Client: The target is a dopa 4,5-dioxygenase family protein from Alphaproteobacteria, and the starting design is a 63-residue minibinder.

Target sequence: MKKNLSLLEKPVFRSIKDIKSYHVHIYYDGSTKTYAASLRKRLSDLFSSEIEVGRWRDKAPQGPHPVSHYQVAFPVKIFNKIVPFLALNRGNLNILLHPNTGDGLEDHTTNVMWIGPSLDLEISALK

Starting design: MTLLEQMAEALRQADFSRFLDLHIAFMQSPDYGDPELDAEFLRLVDQVSEQENAARDARGNHV

Co-folded model of the target and the binder:
Amino acid sequence: MKKNLSLLEKPVFRSIKDIKSYHVHIYYDGSTKTYAASLRKRLSDLFSSEIEVGRWRDKAPQGPHPVSHYQVAFPVKIFNKIVPFLALNRGNLNILLHPNTGDGLEDHTTNVMWIGPSLDLEISALK
Amino acid sequence: MTLLEQMAEALRQADFSRFLDLHIAFMQSPDYGDPELDAEFLRLVDQVSEQENAARDARGNHV
Repeated sequence: MKKNLSLLEKPVFRSIKDIKSYHVHIYYDGSTKTYAASLRKRLSDLFSSEIEVGRWRDKAPQGPHPVSHYQVAFPVKIFNKIVPFLALNRGNLNILLHPNTGDGLEDHTTNVMWIGPSLDLEISALK
Repeated sequence: MTLLEQMAEALRQADFSRFLDLHIAFMQSPDYGDPELDAEFLRLVDQVSEQENAARDARGNHV
């Protein structure tokens, strides 16, 4: 039996122009903080004025973030440089990558990417 | 001066970039892995994060 086309959902594809910038969150604990510090220095040296390195968030949890971390904000134009660098150099760290589209909940859930193993985010802190 | 002594001096000078260069040098040195030296190293790393945050607060906190 044929179904009418109103029962078949059409795909809706969003424009990548909705992405204004990106954040990464580089997670660490007492045993990995030294490596995270080395990575922070290398990112600052390589990307200098193109990135914004946030404060150390040593005390966890903080917002949706379950463990210690720092944020790095970067523009779309360096995605093809910073993201491959992180992929090759994350060591044993967990790294959250998300776009900034104007919807923070969606960006930390639907739109999130992980470089390496994921962590369970506290999504309720975003509401 | 040892690398750890130089790191401590960089903290006293609030020279965080020099501290992190010395941090990398220590991790590449034969001293990395010695339990007593590593304990002091980790203490200095905790201090640099606290002091860098304090310097940010003095300039206006960025959220």

How does the binder sit?

Consultant: It lays two helices against the target. On helix 2, binder Leu20, His23, Ile24 and Met27 follow the target helix from Thr34 to Lys41, and binder Asp21 pairs with that lysine. Helix 3 spans the same target helix and the loop around Trp56, with binder Asp46, Glu52 and Asp57 forming salt bridges to target Lys33, Arg40 and Arg55, respectively. All these structures, and the outcomes we discuss, are computed predictions rather than laboratory measurements.

Client: What does N53D, in helix 3, do?

Consultant: It is predicted to destabilize the complex greatly. Binder Asn53 rests against target Arg55 and hydrogen-bonds to the backbone of target Trp56. With aspartate, the binder cannot be placed reliably. Aspartate has a similar shape but lacks the amide's hydrogen-bond donor, so that backbone bond may be what it cannot replace.

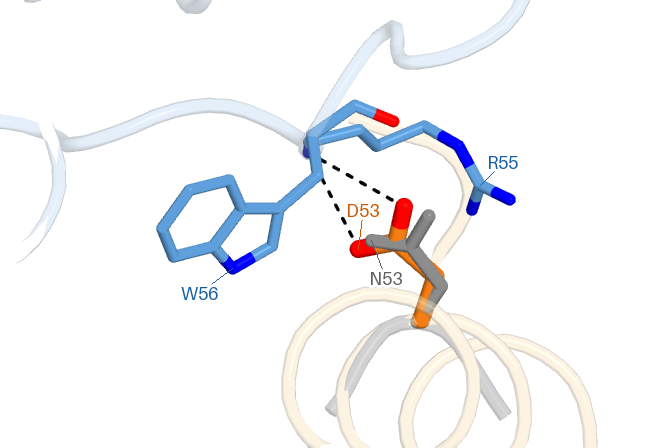
N53D beside target Arg55 and Trp56, with the old side chain gray, the new one orange and target residues blue. Only one of the repeated predictions is pictured each time, with dashes for its possible hydrogen bonds; only those that persist from model to model count as bonds in the text.

Client: And V63R, at the end of the binder's tail?

Consultant: Computed binding goes up, and this design becomes the baseline. Valine only grazes target Arg57. Arginine forms a salt bridge with target Glu52 and a hydrogen bond with target Gln71, while its backbone bonds to that of target Arg55. A long, positive side chain seems to fasten a loose end to an unused acidic site.

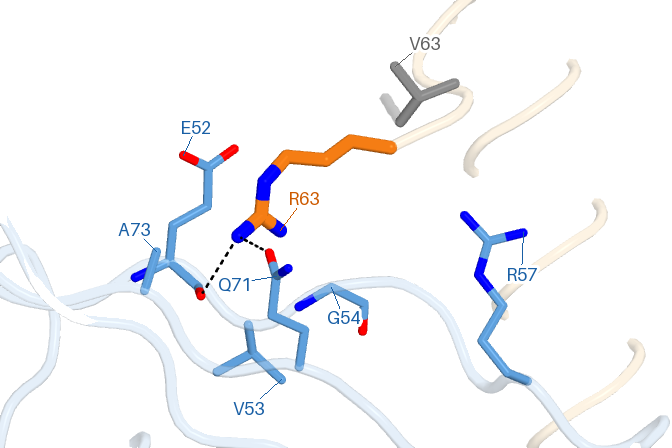
V63R with target Glu52, Arg57, Gln71 and their neighbours.

Client: What about H23N in helix 2?

Consultant: That is a large predicted gain, and it joins V63R in the baseline. Histidine hydrogen-bonds to the target's Thr34 backbone and to Ser38, while pressing against both residues and Ala37. Asparagine keeps both bonds without that packing, and binder Met27 now reaches target Tyr35. The smaller polar group probably lets the helices settle together more comfortably.

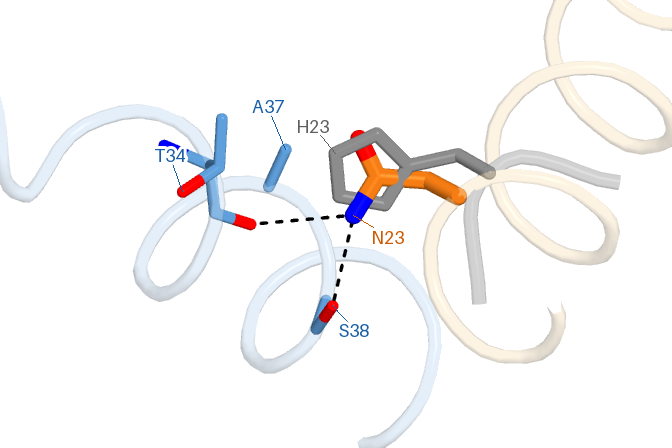
H23N with target Thr34, Ala37 and Ser38.

Client: Back in the tail, how does H62Y fare?

Consultant: Computed binding is about level, so His62 stays. Histidine brushes target Arg55 and Arg57, whereas tyrosine makes backbone hydrogen bonds with them. These bring no evident benefit, perhaps because bonds in an exposed loop merely replace bonds to water.

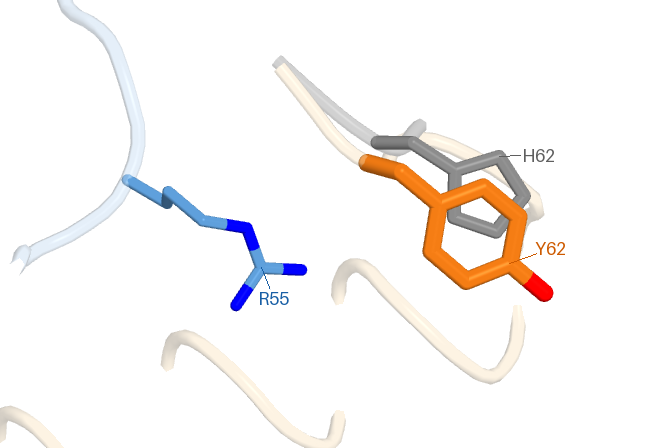
H62Y with target Arg55.

Client: What happens with V45E in helix 3?

Consultant: It is predicted to be highly damaging. Binder Val45 nestles against target Lys33 and Thr34, and glutamate trades that packing for a hydrogen bond to Thr34. Binder Asp21 also loses its salt bridge to target Lys41, and binder Asn23 still bonds to target Thr34 but no longer to its backbone. A longer, charged group in this snug spot appears to disturb helix 2 as well.

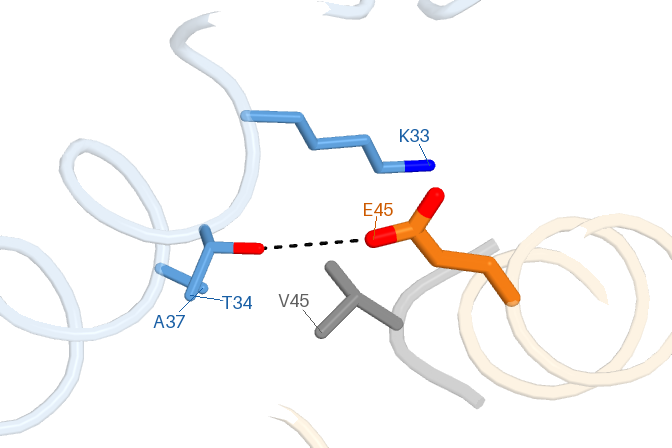
V45E with target Lys33, Thr34 and Ala37.

Client: Suppose position 23 becomes aromatic, with N23F?

Consultant: Computed binding drops sharply. Phenylalanine lies against target Thr34, Ala37 and Ser38 but cannot make asparagine's hydrogen bonds. Binder Leu20, Ile24 and Met27 also lose their packing with target Ala37, Ser38 and Tyr35, respectively. The ring probably props the helices apart, which fits the preference for asparagine over histidine.

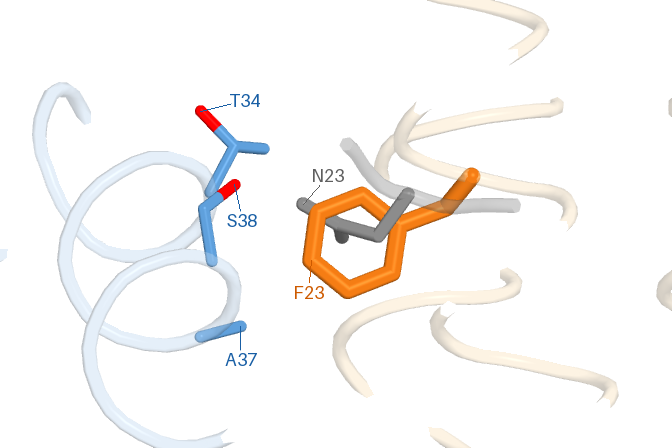
N23F with target Thr34, Ala37 and Ser38.

Client: And N61D in the tail?

Consultant: It is predicted to be tolerated, without a gain, so the baseline stands. Asparagine lightly touches target Glu52 and Arg55, while aspartate makes a backbone hydrogen bond with Arg55. Binder Arg63 gains a backbone bond there too but loses its bond to target Gln71, so the changes may cancel.

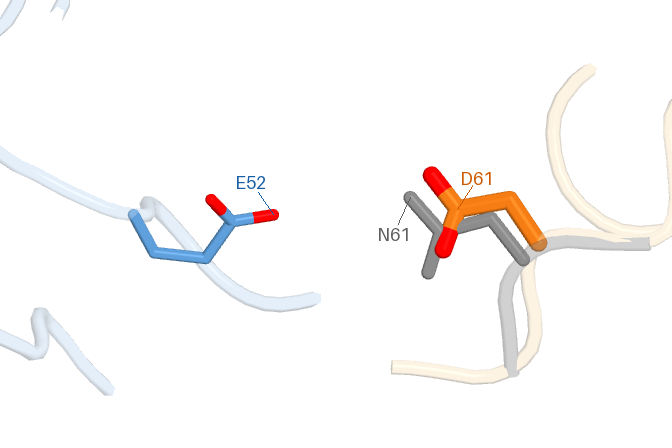
N61D with target Glu52.

Client: What does Q51A do in helix 3?

Consultant: It is expected neither to help nor to hurt, and it is not kept. Neither glutamine nor alanine makes lasting contact with the target, which probably explains the indifference.

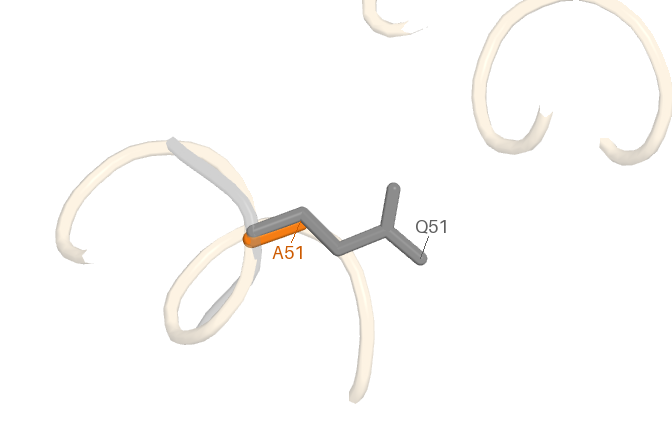
Q51A, with no target residue near enough to be drawn.

Client: How about L42I, in the same helix?

Consultant: Computed binding hardly moves, and Leu42 remains. Both side chains only skim target Gly30 and Thr34, so shifting the branch point of this hydrophobic residue seems to matter little.

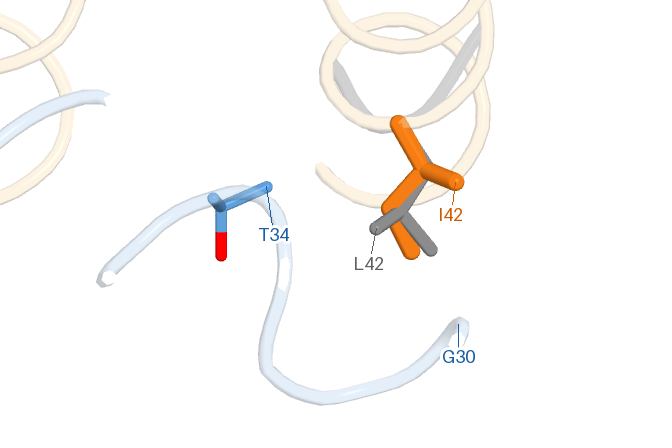
L42I with target Gly30 and Thr34.

Client: What comes of I24H in helix 2?

Consultant: The mutation is predicted to be neutral and is not carried forward. Isoleucine lies across target Ser38, Lys41 and Arg42, whereas histidine hydrogen-bonds to Ser38. The polar contact may make up for the lost packing.

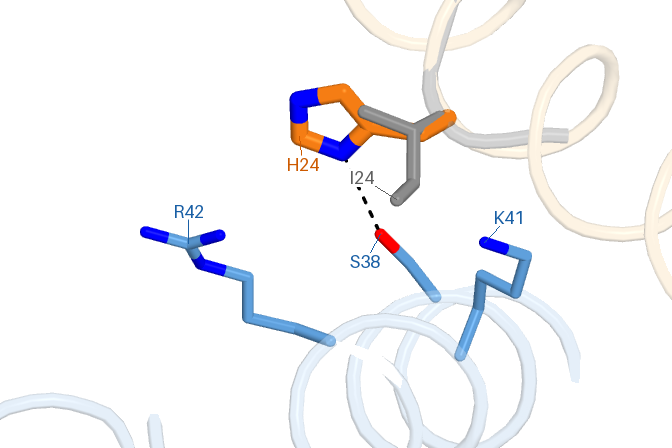
I24H with target Ser38, Lys41 and Arg42.

Client: One design combines L20I, N23D and M27Y, all in helix 2. How does it compare?

Consultant: It is a large predicted loss. Binder residue 20 keeps its contact with target Ala37 but loses Lys41. Binder Asp23 rests on target Thr34 without either of asparagine's hydrogen bonds, and binder Tyr27 only grazes target Ser31 and Thr34, where methionine fits against Thr34 and Tyr35. Binder Ile24 also lets go of target Lys41. The whole face seems to loosen, but no single mutation can be blamed.

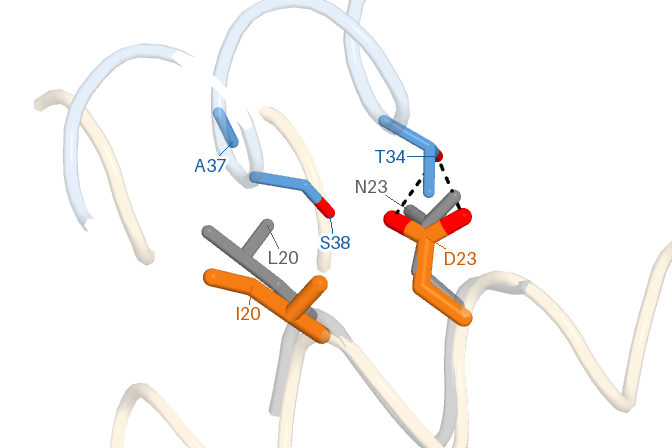
L20I and N23D with target Thr34, Ala37 and Ser38, the old binder overlaid on the new pose.

Client: And L20E together with V45Q and S49H, across both helices?

Consultant: This is expected to hurt badly. Binder Glu20 keeps target Lys41 but loses Ala37, and binder Gln45 keeps target Thr34 but loses Lys33. Binder His49 retains serine's contacts with target Trp56 and Asp58, though not its hydrogen bond to Lys33. Elsewhere, binder Asn23 loses both hydrogen bonds and Ile24 parts from target Lys41. The individual effects cannot be separated.

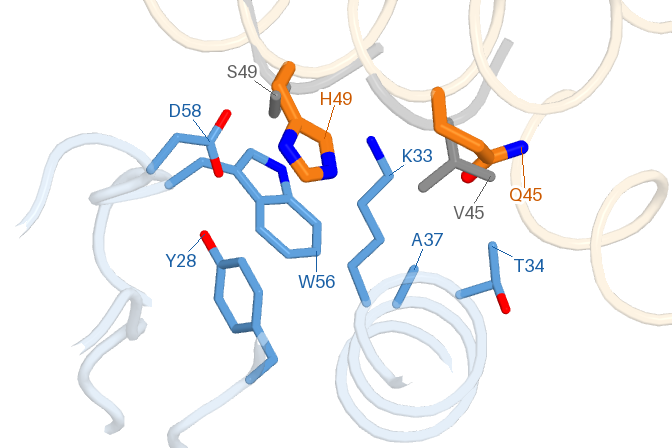
S49H and V45Q with target residues including Lys33, Thr34, Trp56 and Asp58.

Client: What if position 24 shrinks, with I24S?

Consultant: Computed binding is essentially unchanged, so Ile24 stays. Like histidine, serine exchanges isoleucine's packing for a hydrogen bond to target Ser38. This position seems to accept quite different sizes and either kind of contact.

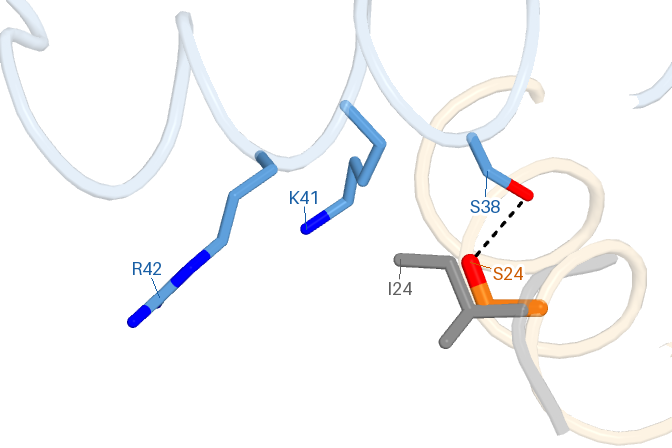
I24S with target Ser38, Lys41 and Arg42.

Client: What about L20F alone, in helix 2?

Consultant: It is predicted to be tolerated but no better, and the baseline holds. Phenylalanine keeps leucine's contacts with target Ala37 and Lys41 and also reaches Trp56. There appears to be room for a ring, though the contacts do not explain why the extra packing adds nothing.

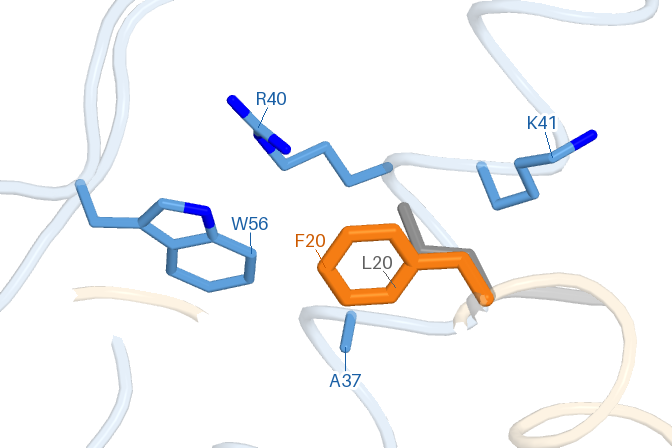
L20F with target Ala37, Arg40, Lys41 and Trp56.

Client: How does the binder take E52R, in helix 3?

Consultant: That is predicted to destabilize the complex severely. Binder Glu52 forms a salt bridge with target Arg40 and both hydrogen-bonds to and leans on target Trp56. The arginine design has no dependable placement, so its contacts are unknown. Reversing the charge probably turns attraction to Arg40 into repulsion.

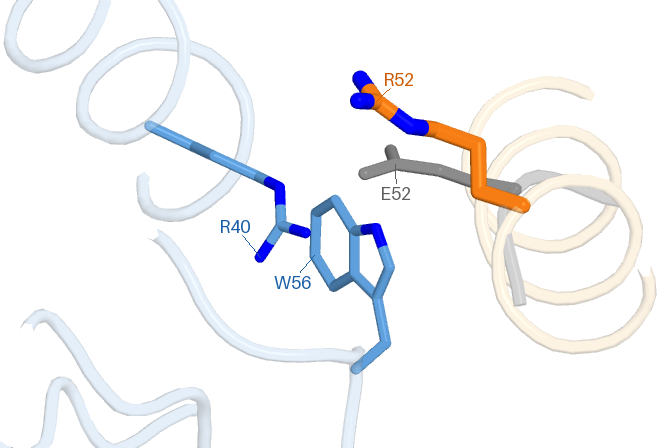
E52R overlaid on the earlier design's pose, with target Arg40 and Trp56.

Client: Returning to position 20, what does L20R do?

Consultant: Computed binding goes far down. Arginine still touches target Lys41 but gives up Ala37, and binder Asn23 loses its bond to the target's Thr34 backbone. A positive charge is plausibly unwelcome so near target Arg40 and Lys41.

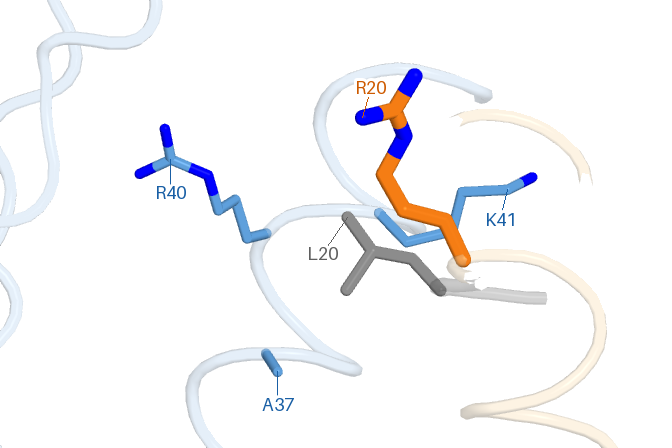
L20R with target Ala37, Arg40 and Lys41.

Client: And L20K?

Consultant: It too is predicted to be very damaging. Lysine likewise keeps only the contact with target Lys41, but here binder Asn23 holds its bonds. That points toward the charge at position 20 as the shared problem.

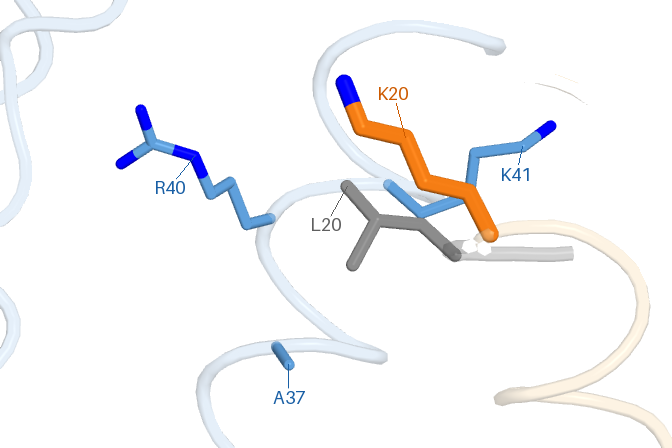
L20K with target Ala37, Arg40 and Lys41.

Client: What about L20G in helix 2, V48M in helix 3 and N61D in the tail, together?

Consultant: The combination is predicted to stabilize the complex, and it becomes the baseline. Glycine gives up leucine's packing and only brushes target Lys41. Binder Met48 reaches target Trp56, where valine has no lasting contact, and binder Asp61 again makes a backbone bond with target Arg55. Binder Leu42 now settles against target Lys33 and Thr34, although the bonds from binder Asn23 to target Ser38 and binder Arg63 to target Gln71 disappear.

Methionine's flexible, nonpolar chain suits a tryptophan ring and may contribute, but neither V48M nor L20G appears alone, and N61D alone is neutral. Since glycine also lacks packing on target Ala37, that loss by itself is unlikely to explain L20R and L20K.

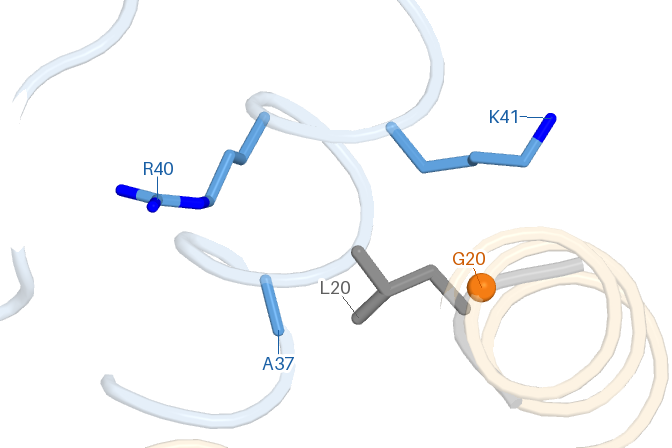
L20G with target Ala37, Arg40 and Lys41.

Client: Which design comes out best overall?

Consultant: That one, carrying L20G, H23N, V48M, N61D and V63R. Its computed binding is far better than the starting design's, and its interface is predicted with confidence.

Final design: MTLLEQMAEALRQADFSRFGDLNIAFMQSPDYGDPELDAEFLRLVDQMSEQENAARDARGDHR

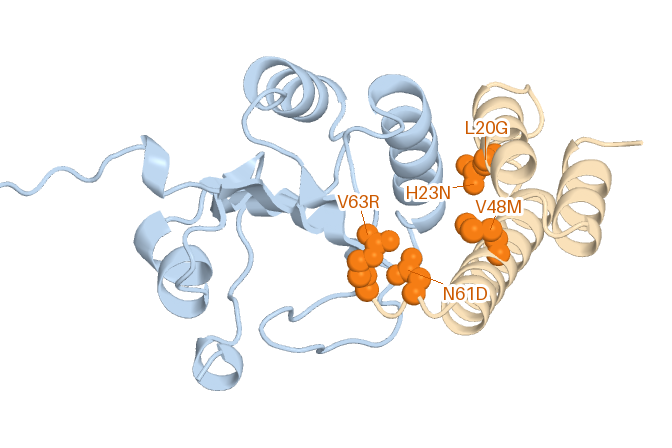
The final complex, with the target pale blue, the binder pale orange and side chains that differ from the start as orange spheres.

Client: So what does this target want from a binder?

Consultant: The predictions favor a helix 3 that complements a basic surface around target Trp56. That means an acid at binder position 52 for target Arg40, an amide at 53 for the Trp56 backbone, and a compact nonpolar residue at 45 against target Lys33 and Thr34. Binder Asp46, Ser49 and Asp57 add polar contacts and Met48 adds packing, though none is assessed alone.

On helix 2, they favor a small, neutral hydrogen-bonding residue at 23, facing the target's Thr34 backbone. In the tail, they favor arginine at 63, paired with target Glu52. Binder positions 24, 42, 51, 61 and 62 tolerate the mutations tried, and position 20 accepts leucine, phenylalanine or, in combination, glycine. The predictions argue against positive charge at binder positions 20 and 52, negative charge at 45 and 53, and a bulky ring at 23.